Student: The target is a DUF192 domain-containing protein from the Microgenomates group: MGRETSVVRVGQKVIEVEVARTQQEHERGLSKRMKLPPENGMFFVFTDRGQYSFWMKDMMFPLDFIWIDGDKVVEITQDVPFPETGKNITTVTPAMPIDKVIEVNGGFINSANIHIGDKFEVLN

The starting nanobody, numbered sequentially along its chain, is: EVQLVESGGGLVQAGGSLGLSCSASGLTISRYLMGWYRQAPGKQREFVARIFPDGTTEYADTVKGRFTISRDNAKNTVYLQMNSLKPEDTAVYYCSSLAYGAKEYWGQGTLVTVSS

Folding the sequences together gives this model.
Amino acid sequence: MGRETSVVRVGQKVIEVEVARTQQEHERGLSKRMKLPPENGMFFVFTDRGQYSFWMKDMMFPLDFIWIDGDKVVEITQDVPFPETGKNITTVTPAMPIDKVIEVNGGFINSANIHIGDKFEVLN
Amino acid sequence: EVQLVESGGGLVQAGGSLGLSCSASGLTISRYLMGWYRQAPGKQREFVARIFPDGTTEYADTVKGRFTISRDNAKNTVYLQMNSLKPEDTAVYYCSSLAYGAKEYWGQGTLVTVSS
């Protein structure tokens, strides 16, 4: 049984996403995956606006975070490292309240030319 | 409502030991990254120790070998055992909770004073 999928646009970039809506789906995230295909991401949807925290425990590749409030990118976090032996695990918390976040491969925000203020929309 | 309540702070001589507790209500600690942070007067709050849902622990370099974080999931309580205390460990100690894709919660803190 597969996870819900969708297609979103951020600025000019179309991203195919798996959708995480429930706390259980949030907790599962991208952890323990070997890779995430280019142009793919995980889309977290929250009931309330807030500052939601994430961590890189059990991640196997770096991530970028696109923080969204309503229909706009309000914050970005780039090149968050995955764990290295002997180093503490990175945690990530947005400075802005948000109601959605998209996790994508590290480097994606820069290569896709995504900026704070870009429009966000769900295409399907 | 989530509440984190620290206890066990006090005055202790250098070289001594002290145990802190953090009682949680409104959340199940086994699902959370639970942590201890501290803030000395005039300093920024700094990481001390944390325990992940799977039981993995991490420590700041300044406390490794001296401090131990643990938890009792049945009592919904997180502990910080502090040994070989130094005056520079003097701070207010805060308990924190964080779940993946969830809001952070903080306690009000408990003061630890280490006298030389």
């Amino acid at each position: 049984m597969g996870r819900e999928t969708s297609v979103v646009r951020v600025g000019q970039k179309v991203i195919e996403v798996e959708v995480a809506r429930t706390q259980q789906e949030h907790e599962r995230g991208l952890s323990k995956r070997m890779k995430l295909p280019p142009e793919n991401g995980m889309f977290f949807v929250f009931t309330d606006r807030g500052q939601y925290s994430f961590w890189m425990k059990d991640m196997m590749f770096p991530l970028d975070f696109i923080w969204i409030d309503g229909d706009k990118v309000v914050e970005i976090t780039q090149d968050v490292p995955f764990p290295e032996t002997g180093k503490n695990i990175t945690t990530v918390t947005p400075a802005m309240p948000i109601d959605k976040v998209i996790e994508v491969n590290g480097g994606f925000i820069n290569s896709a030319n995504i900026h704070i203020g870009d429009k966000f929309e769900v295409l399907n | 409502e989530v509440q984190l309540v620290e206890s066990g702070g006090g005055l202790v001589q250098a070289g001594g030991s002290l145990g802190l507790s953090c009682s949680a209500s409104g959340l199940t600690i086994s699902r959370y990254l639970m942590g201890w942070y501290r803030q000395a007067p005039g300093k920024q709050r700094e990481f001390v120790a944390r325990i992940f849902p799977d039981g993995t622990t991490e420590y700041a370099d300044t406390v490794k070998g001296r401090f131990t974080i643990s938890r009792d999931n049945a009592k919904n309580t997180v502990y910080l055992q502090m040994n070989s205390l130094k005056p520079e460990d003097t701070a207010v100690y805060y308990c924190s909770s964080l779940a993946y894709g969830a809001k952070e919660y903080w306690g009000q803190g408990t003061l630890v004073t280490v006298s030389s």

Tutor: Every structure and outcome here is predicted by computer, with no binding measured.

Student: The binder's A99, in CDR3, only grazes target Q23, S53 and W55. Is it true that A99L would leave binding unaffected?

Tutor: No, predicted binding rises. Leucine rests against target Q23 and E27, probably covering helix surface that alanine is too short to reach. Binder L98 also gains contact with target T91, and binder K103 a salt bridge to target D48. This design becomes the reference.

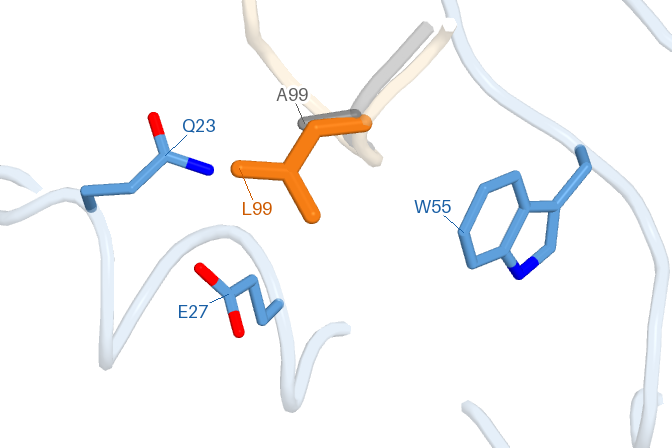
A99L beside target Q23, E27 and W55, with the old side chain gray, the new one orange and target residues blue. Throughout, dashed lines are the polar contacts of just the one model drawn; the text counts only contacts that most of the models share.

Student: In CDR2, E58 lies against target N88 and I89 and hydrogen-bonds to the I89 backbone. Would swapping in E58N be an upgrade?

Tutor: No, the prediction is more of a wash. Asparagine loses the packing on I89 but keeps the N88 contact and the hydrogen bond, so the negative charge seems dispensable. The reference stays.

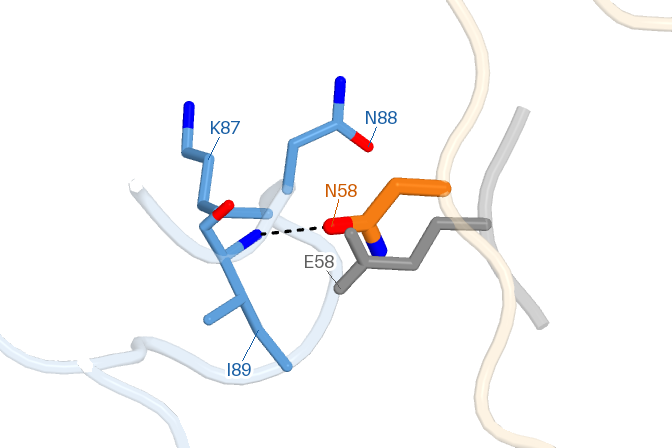
E58N with target K87, N88 and I89.

Student: The backbone of G101, in CDR3, hydrogen-bonds to target H26 and S53. Is G101R harmful or helpful to the complex?

Tutor: Very harmful, in the model. No reliable binding arrangement emerges. Glycine has no side chain, which probably lets the loop lie close enough to make those bonds.

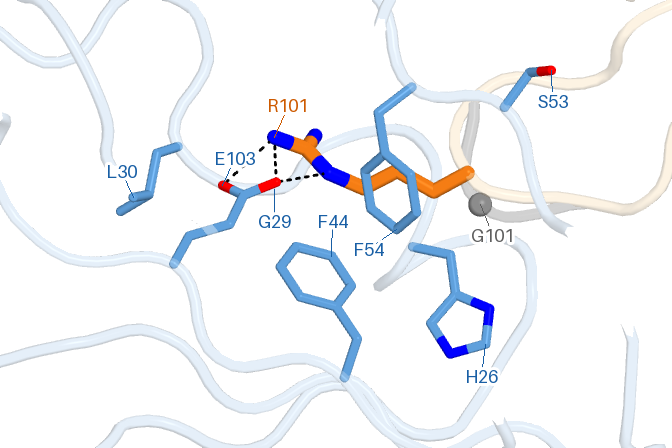
G101R near target H26, F44, S53, F54 and E103.

Student: In which direction does G101F push binding, at that same glycine?

Tutor: Steeply downward, with no dependable complex predicted. A charged and an aromatic side chain fare alike, suggesting a problem of space or backbone shape.

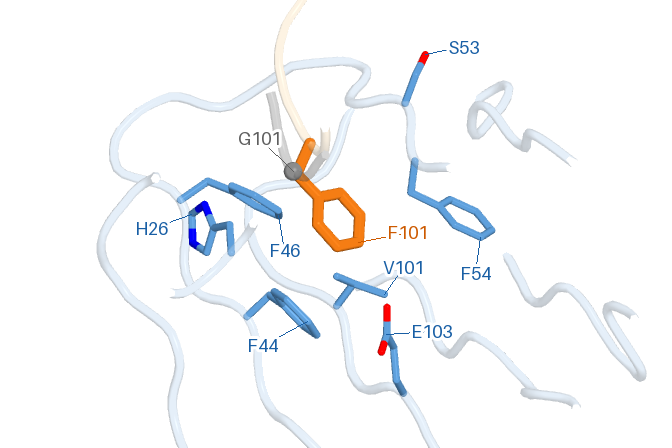
G101F near target H26, F44, F46, S53 and F54.

Student: Y100 in CDR3 nestles among target H26, E27, F44, F54 and W55. It hydrogen-bonds to target E103 and, through its backbone, to Q23. What would you expect from Y100W?

Tutor: Much weaker predicted binding. Tryptophan touches the same residues but trades the E103 bond for one to the W55 backbone. The binder also loses its links to target T91 and D48, and G101's bond to H26. The bulkier ring may be displacing the loop.

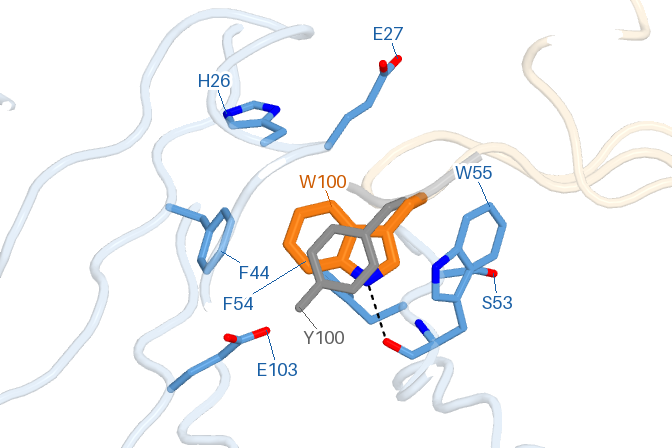
Y100W among target H26, E27, F44, F54, W55 and E103.

Student: R31 in CDR1 forms a salt bridge with target E27, and R50 in CDR2 hydrogen-bonds to the target's I89 backbone. Would R31W with R50H leave binding unaffected?

Tutor: No, predicted binding drops sharply, and the binder cannot be placed with confidence. Losing either arginine's long polar reach could be responsible, but this pair cannot tell us which.

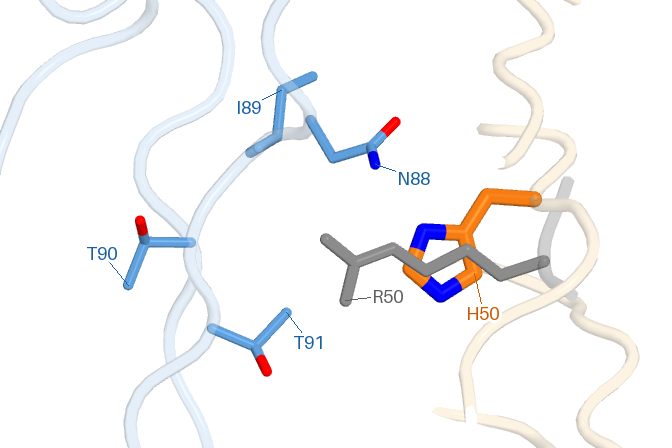
R50H, one of the two substitutions, near target N88, I89, T90 and T91.

Student: L98 in CDR3 sits against target S53, W55 and T91. Suppose we swap in L98T. Is that an upgrade?

Tutor: No, it is computed to be about even. Threonine keeps only the S53 contact, while binder F52 gains contact with target W55 and binder P53 loses it. Leucine's extra packing apparently adds little, and it stays in the reference.

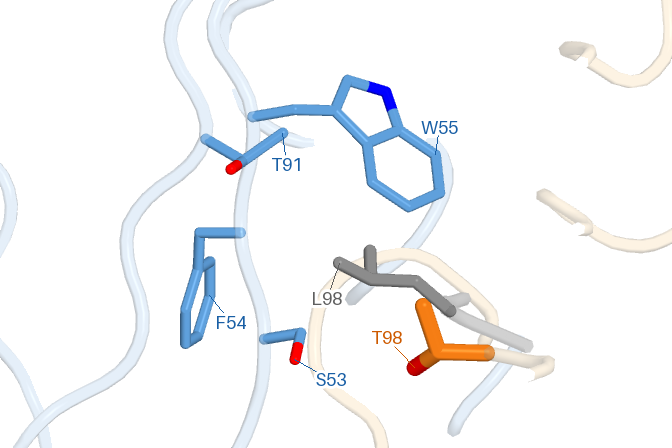
L98T with target S53, F54, W55 and T91.

Student: L33 in CDR1 touches target W55, and A102 in CDR3 pairs backbone to backbone with target S53. Is L33I with A102K harmful or helpful?

Tutor: Severely harmful, as predicted, leaving no trustworthy pose. Isoleucine's branching might fit poorly against W55, or lysine might disturb the backbone pairing. Neither substitution can be singled out.

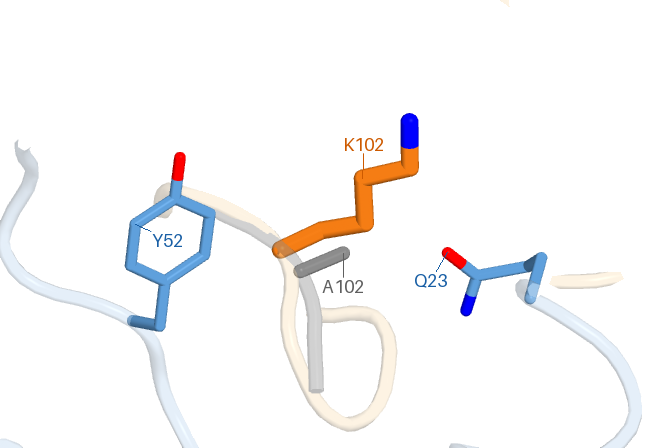
A102K, one of the two substitutions, near target Q23 and Y52.

Student: Which way does L33V alone push binding, given that leucine's contact with target W55?

Tutor: Downward, according to the model. Valine still touches W55, but binder P53 no longer does. The shorter side chain probably supports the hydrophobic cluster around that tryptophan less well.

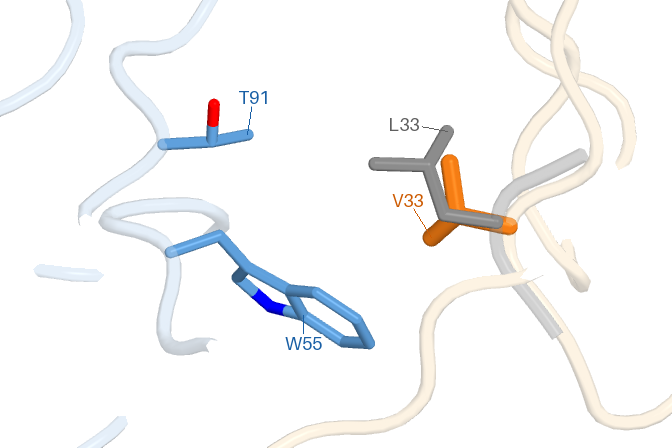
L33V with target W55 and T91.

Student: D54 in CDR2 makes a salt bridge with target K57. What, if anything, should D54Y do?

Tutor: It is predicted to weaken binding greatly, and no convincing complex forms. Tyrosine removes the charge facing K57 and adds bulk, and either could matter.

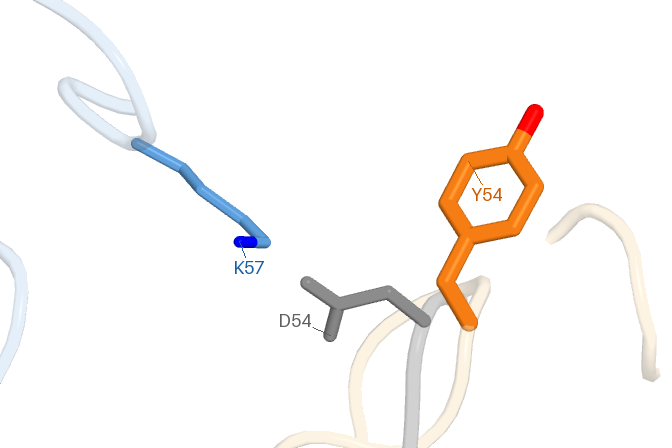
D54Y beside target K57.

Student: Back to Y100, with its ring among the target's aromatics and its bond to target E103. Is it true that Y100F would change nothing?

Tutor: No, modelled binding falls. Phenylalanine keeps the ring contacts but lacks the hydroxyl that bonds to E103. Links to target N88, H26 and D48 also disappear elsewhere. This pocket seems to want a hydrogen-bond donor as well as packing.

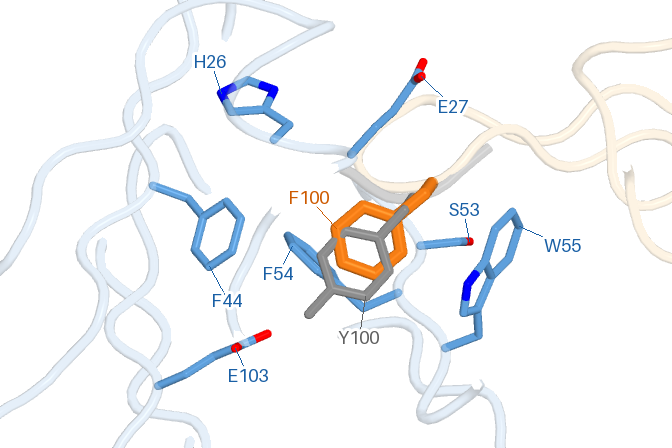
Y100F among target H26, E27, F44, F54, W55 and E103.

Student: In CDR2, F52 leans on target K57 and I89, while E58 contacts N88 and I89. Would F52Y with E58Q be an upgrade?

Tutor: No, a predicted downgrade. Tyrosine adds contact with target W55, and glutamine keeps the I89 bond but leaves N88. Binder Y59 loses its bond to N88, and L98 its contact with T91. A small shift of the interface is plausible, but the cause could be either substitution.

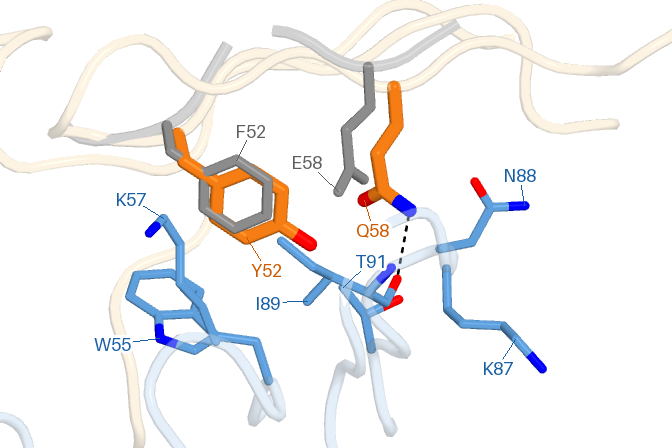
F52Y and E58Q with target W55, K57, N88, I89 and T91.

Student: Is Y100R harmful or helpful, replacing the tyrosine that touches target H26, F44 and their neighbors and bonds to E103?

Tutor: Helpful, by prediction. Arginine gives up packing on H26 and F44 but still lies along target E27, F54 and W55. It forms a salt bridge with E103 and a hydrogen bond to the W55 backbone. Pairing charges with that glutamate likely outweighs losing the ring. The reference now carries A99L and Y100R.

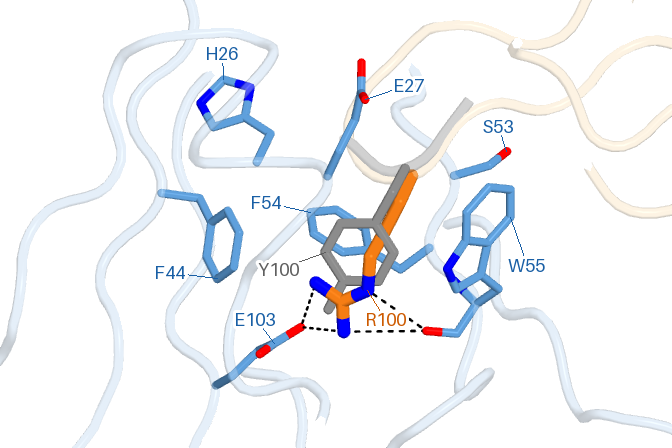
Y100R among target H26, E27, F44, F54, W55 and E103.

Student: So R100 now bonds to target E103 and the W55 backbone. In which direction does R100V push binding?

Tutor: Downward, the model says. Valine keeps the backbone bond to target Q23 and still touches E27, F54 and W55, but both side-chain bonds vanish. Nonpolar contact alone appears unable to replace them.

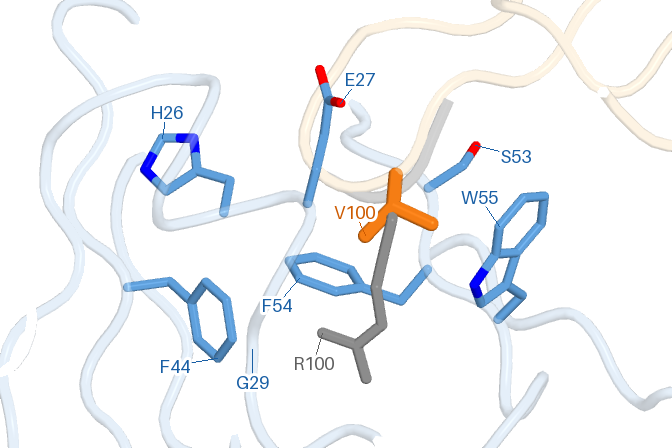
R100V with target H26, E27, F54 and W55.

Student: E58 still contacts target N88 and I89, and L98 touches S53, W55 and T91. What would you expect from E58N with L98F?

Tutor: Stronger predicted binding. Phenylalanine keeps leucine's contacts and also reaches target F54, while asparagine holds N88 and the I89 backbone. Binder R50, F52 and Y59 gain contacts with target T91, W55 and N88, respectively. E58N alone is neutral on an earlier reference, which points to the ring covering more of this aromatic strand, though L98F is never seen alone. Both substitutions join the reference.

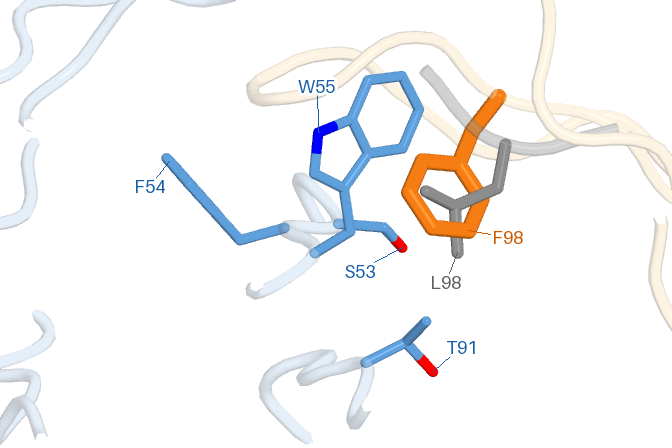
L98F, one of the two substitutions, with target S53, F54, W55 and T91.

Student: In this reference, R100 keeps its salt bridge to target E103. Is it true that R100W would leave binding unaffected?

Tutor: No, predicted binding plunges, and no pose is credible. Tryptophan again fares badly here, probably because its broad, rigid ring fits poorly and offers E103 no charge.

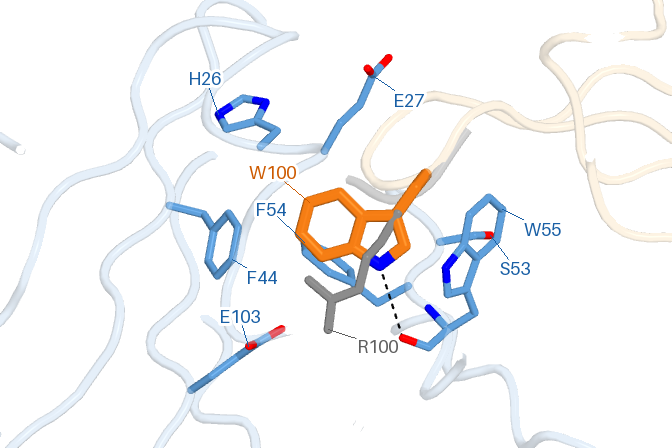
R100W among target H26, E27, F44, F54, W55 and E103.

Student: Suppose R100T replaces that arginine, with its bonds to target E103 and the W55 backbone. Is that an upgrade?

Tutor: No, it is a downgrade in the model. Threonine keeps the packing and even the W55 backbone bond, but misses E103. Every residue tried here that lacks a bond to E103 does worse, which suggests that bond is central.

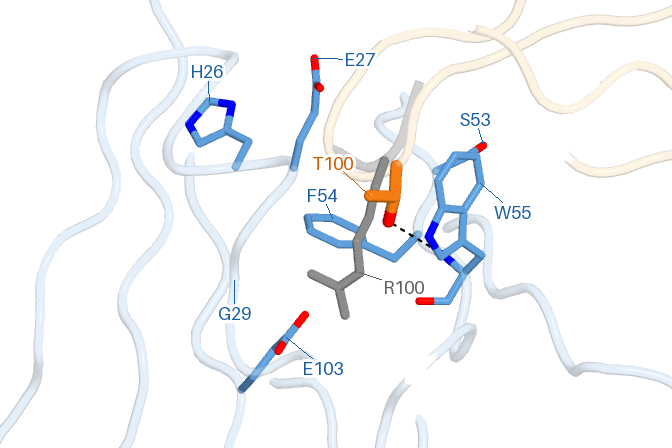
R100T with target H26, E27, F54, W55 and E103.

Student: K103 in the binder's CDR3 forms a salt bridge with target D48 and rests on target Y52. Is K103D harmful or helpful?

Tutor: Harmful, the prediction indicates. Aspartate loses the bridge and hardly reaches Y52. Binder A102 loses its pairing with target S53, and F98 its contact with F54. Repulsion from D48, poorer packing on Y52, or both may loosen the loop.

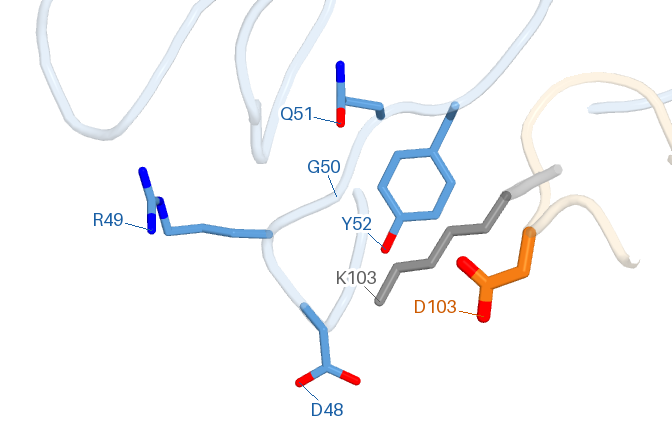
K103D near target D48, R49, Q51 and Y52.

Student: A102 pairs with the target's S53 backbone, and K103 contacts D48 and Y52. In which direction does A102S with K103V push binding?

Tutor: Nowhere much; predicted binding stays put. Serine preserves the pairing and valine still rests on Y52, although the D48 bridge and G101's bond to target H26 are gone. Unless serine compensates, that salt bridge seems optional. The reference is unchanged.

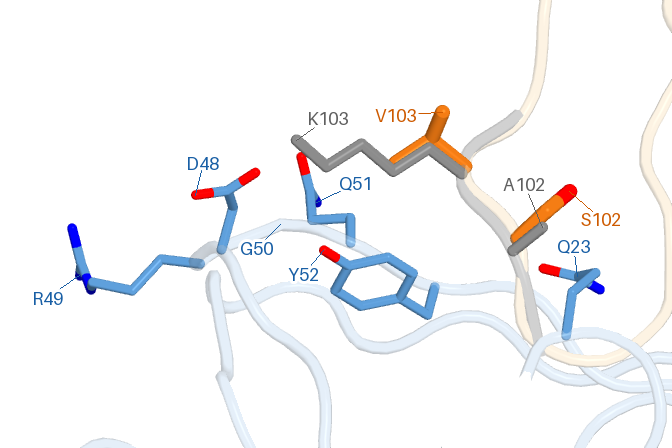
A102S and K103V near target Q23, D48 and Y52.

Student: Which design is best overall?

Tutor: The one carrying E58N, L98F, A99L and Y100R. It is predicted to bind far better than the starting nanobody, with a confidently modelled interface.

Its sequence is: EVQLVESGGGLVQAGGSLGLSCSASGLTISRYLMGWYRQAPGKQREFVARIFPDGTTNYADTVKGRFTISRDNAKNTVYLQMNSLKPEDTAVYYCSSFLRGAKEYWGQGTLVTVSS

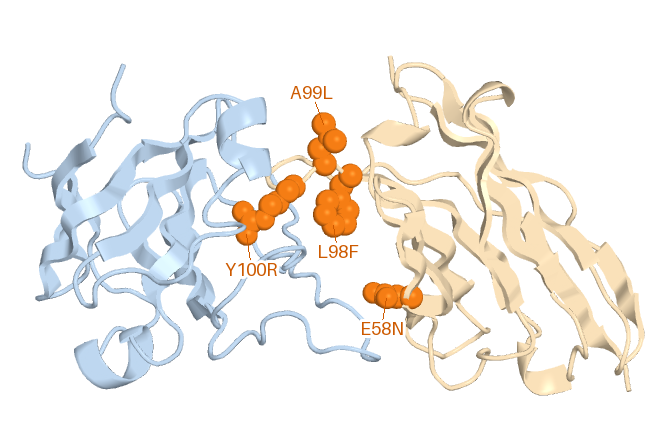
The final complex, with the target pale blue, the binder pale orange and the side chains that differ from the start as orange spheres.

Student: What does this target want from a binder?

Tutor: The predictions favor a CDR3 that pairs with the target's S53 backbone, using glycine at binder position 101 and a small residue at 102. Position 100 needs a side chain that bonds to target E103, with arginine ahead of tyrosine. Leucine at 99 covers target Q23 and E27, and phenylalanine at 98 probably helps by lying across F54 and W55. At 103, lysine or valine can rest on target Y52.

Outside CDR3, the predictions favor keeping L33 against target W55 and D54 opposite target K57, while 58 accepts glutamate or asparagine. R31, R50 and F52 are sensible to retain, though the evidence comes only from paired substitutions. The things to avoid are large side chains at 101, aspartate at 103, valine at 33, tyrosine at 54, and residues at 100 that miss target E103, above all tryptophan.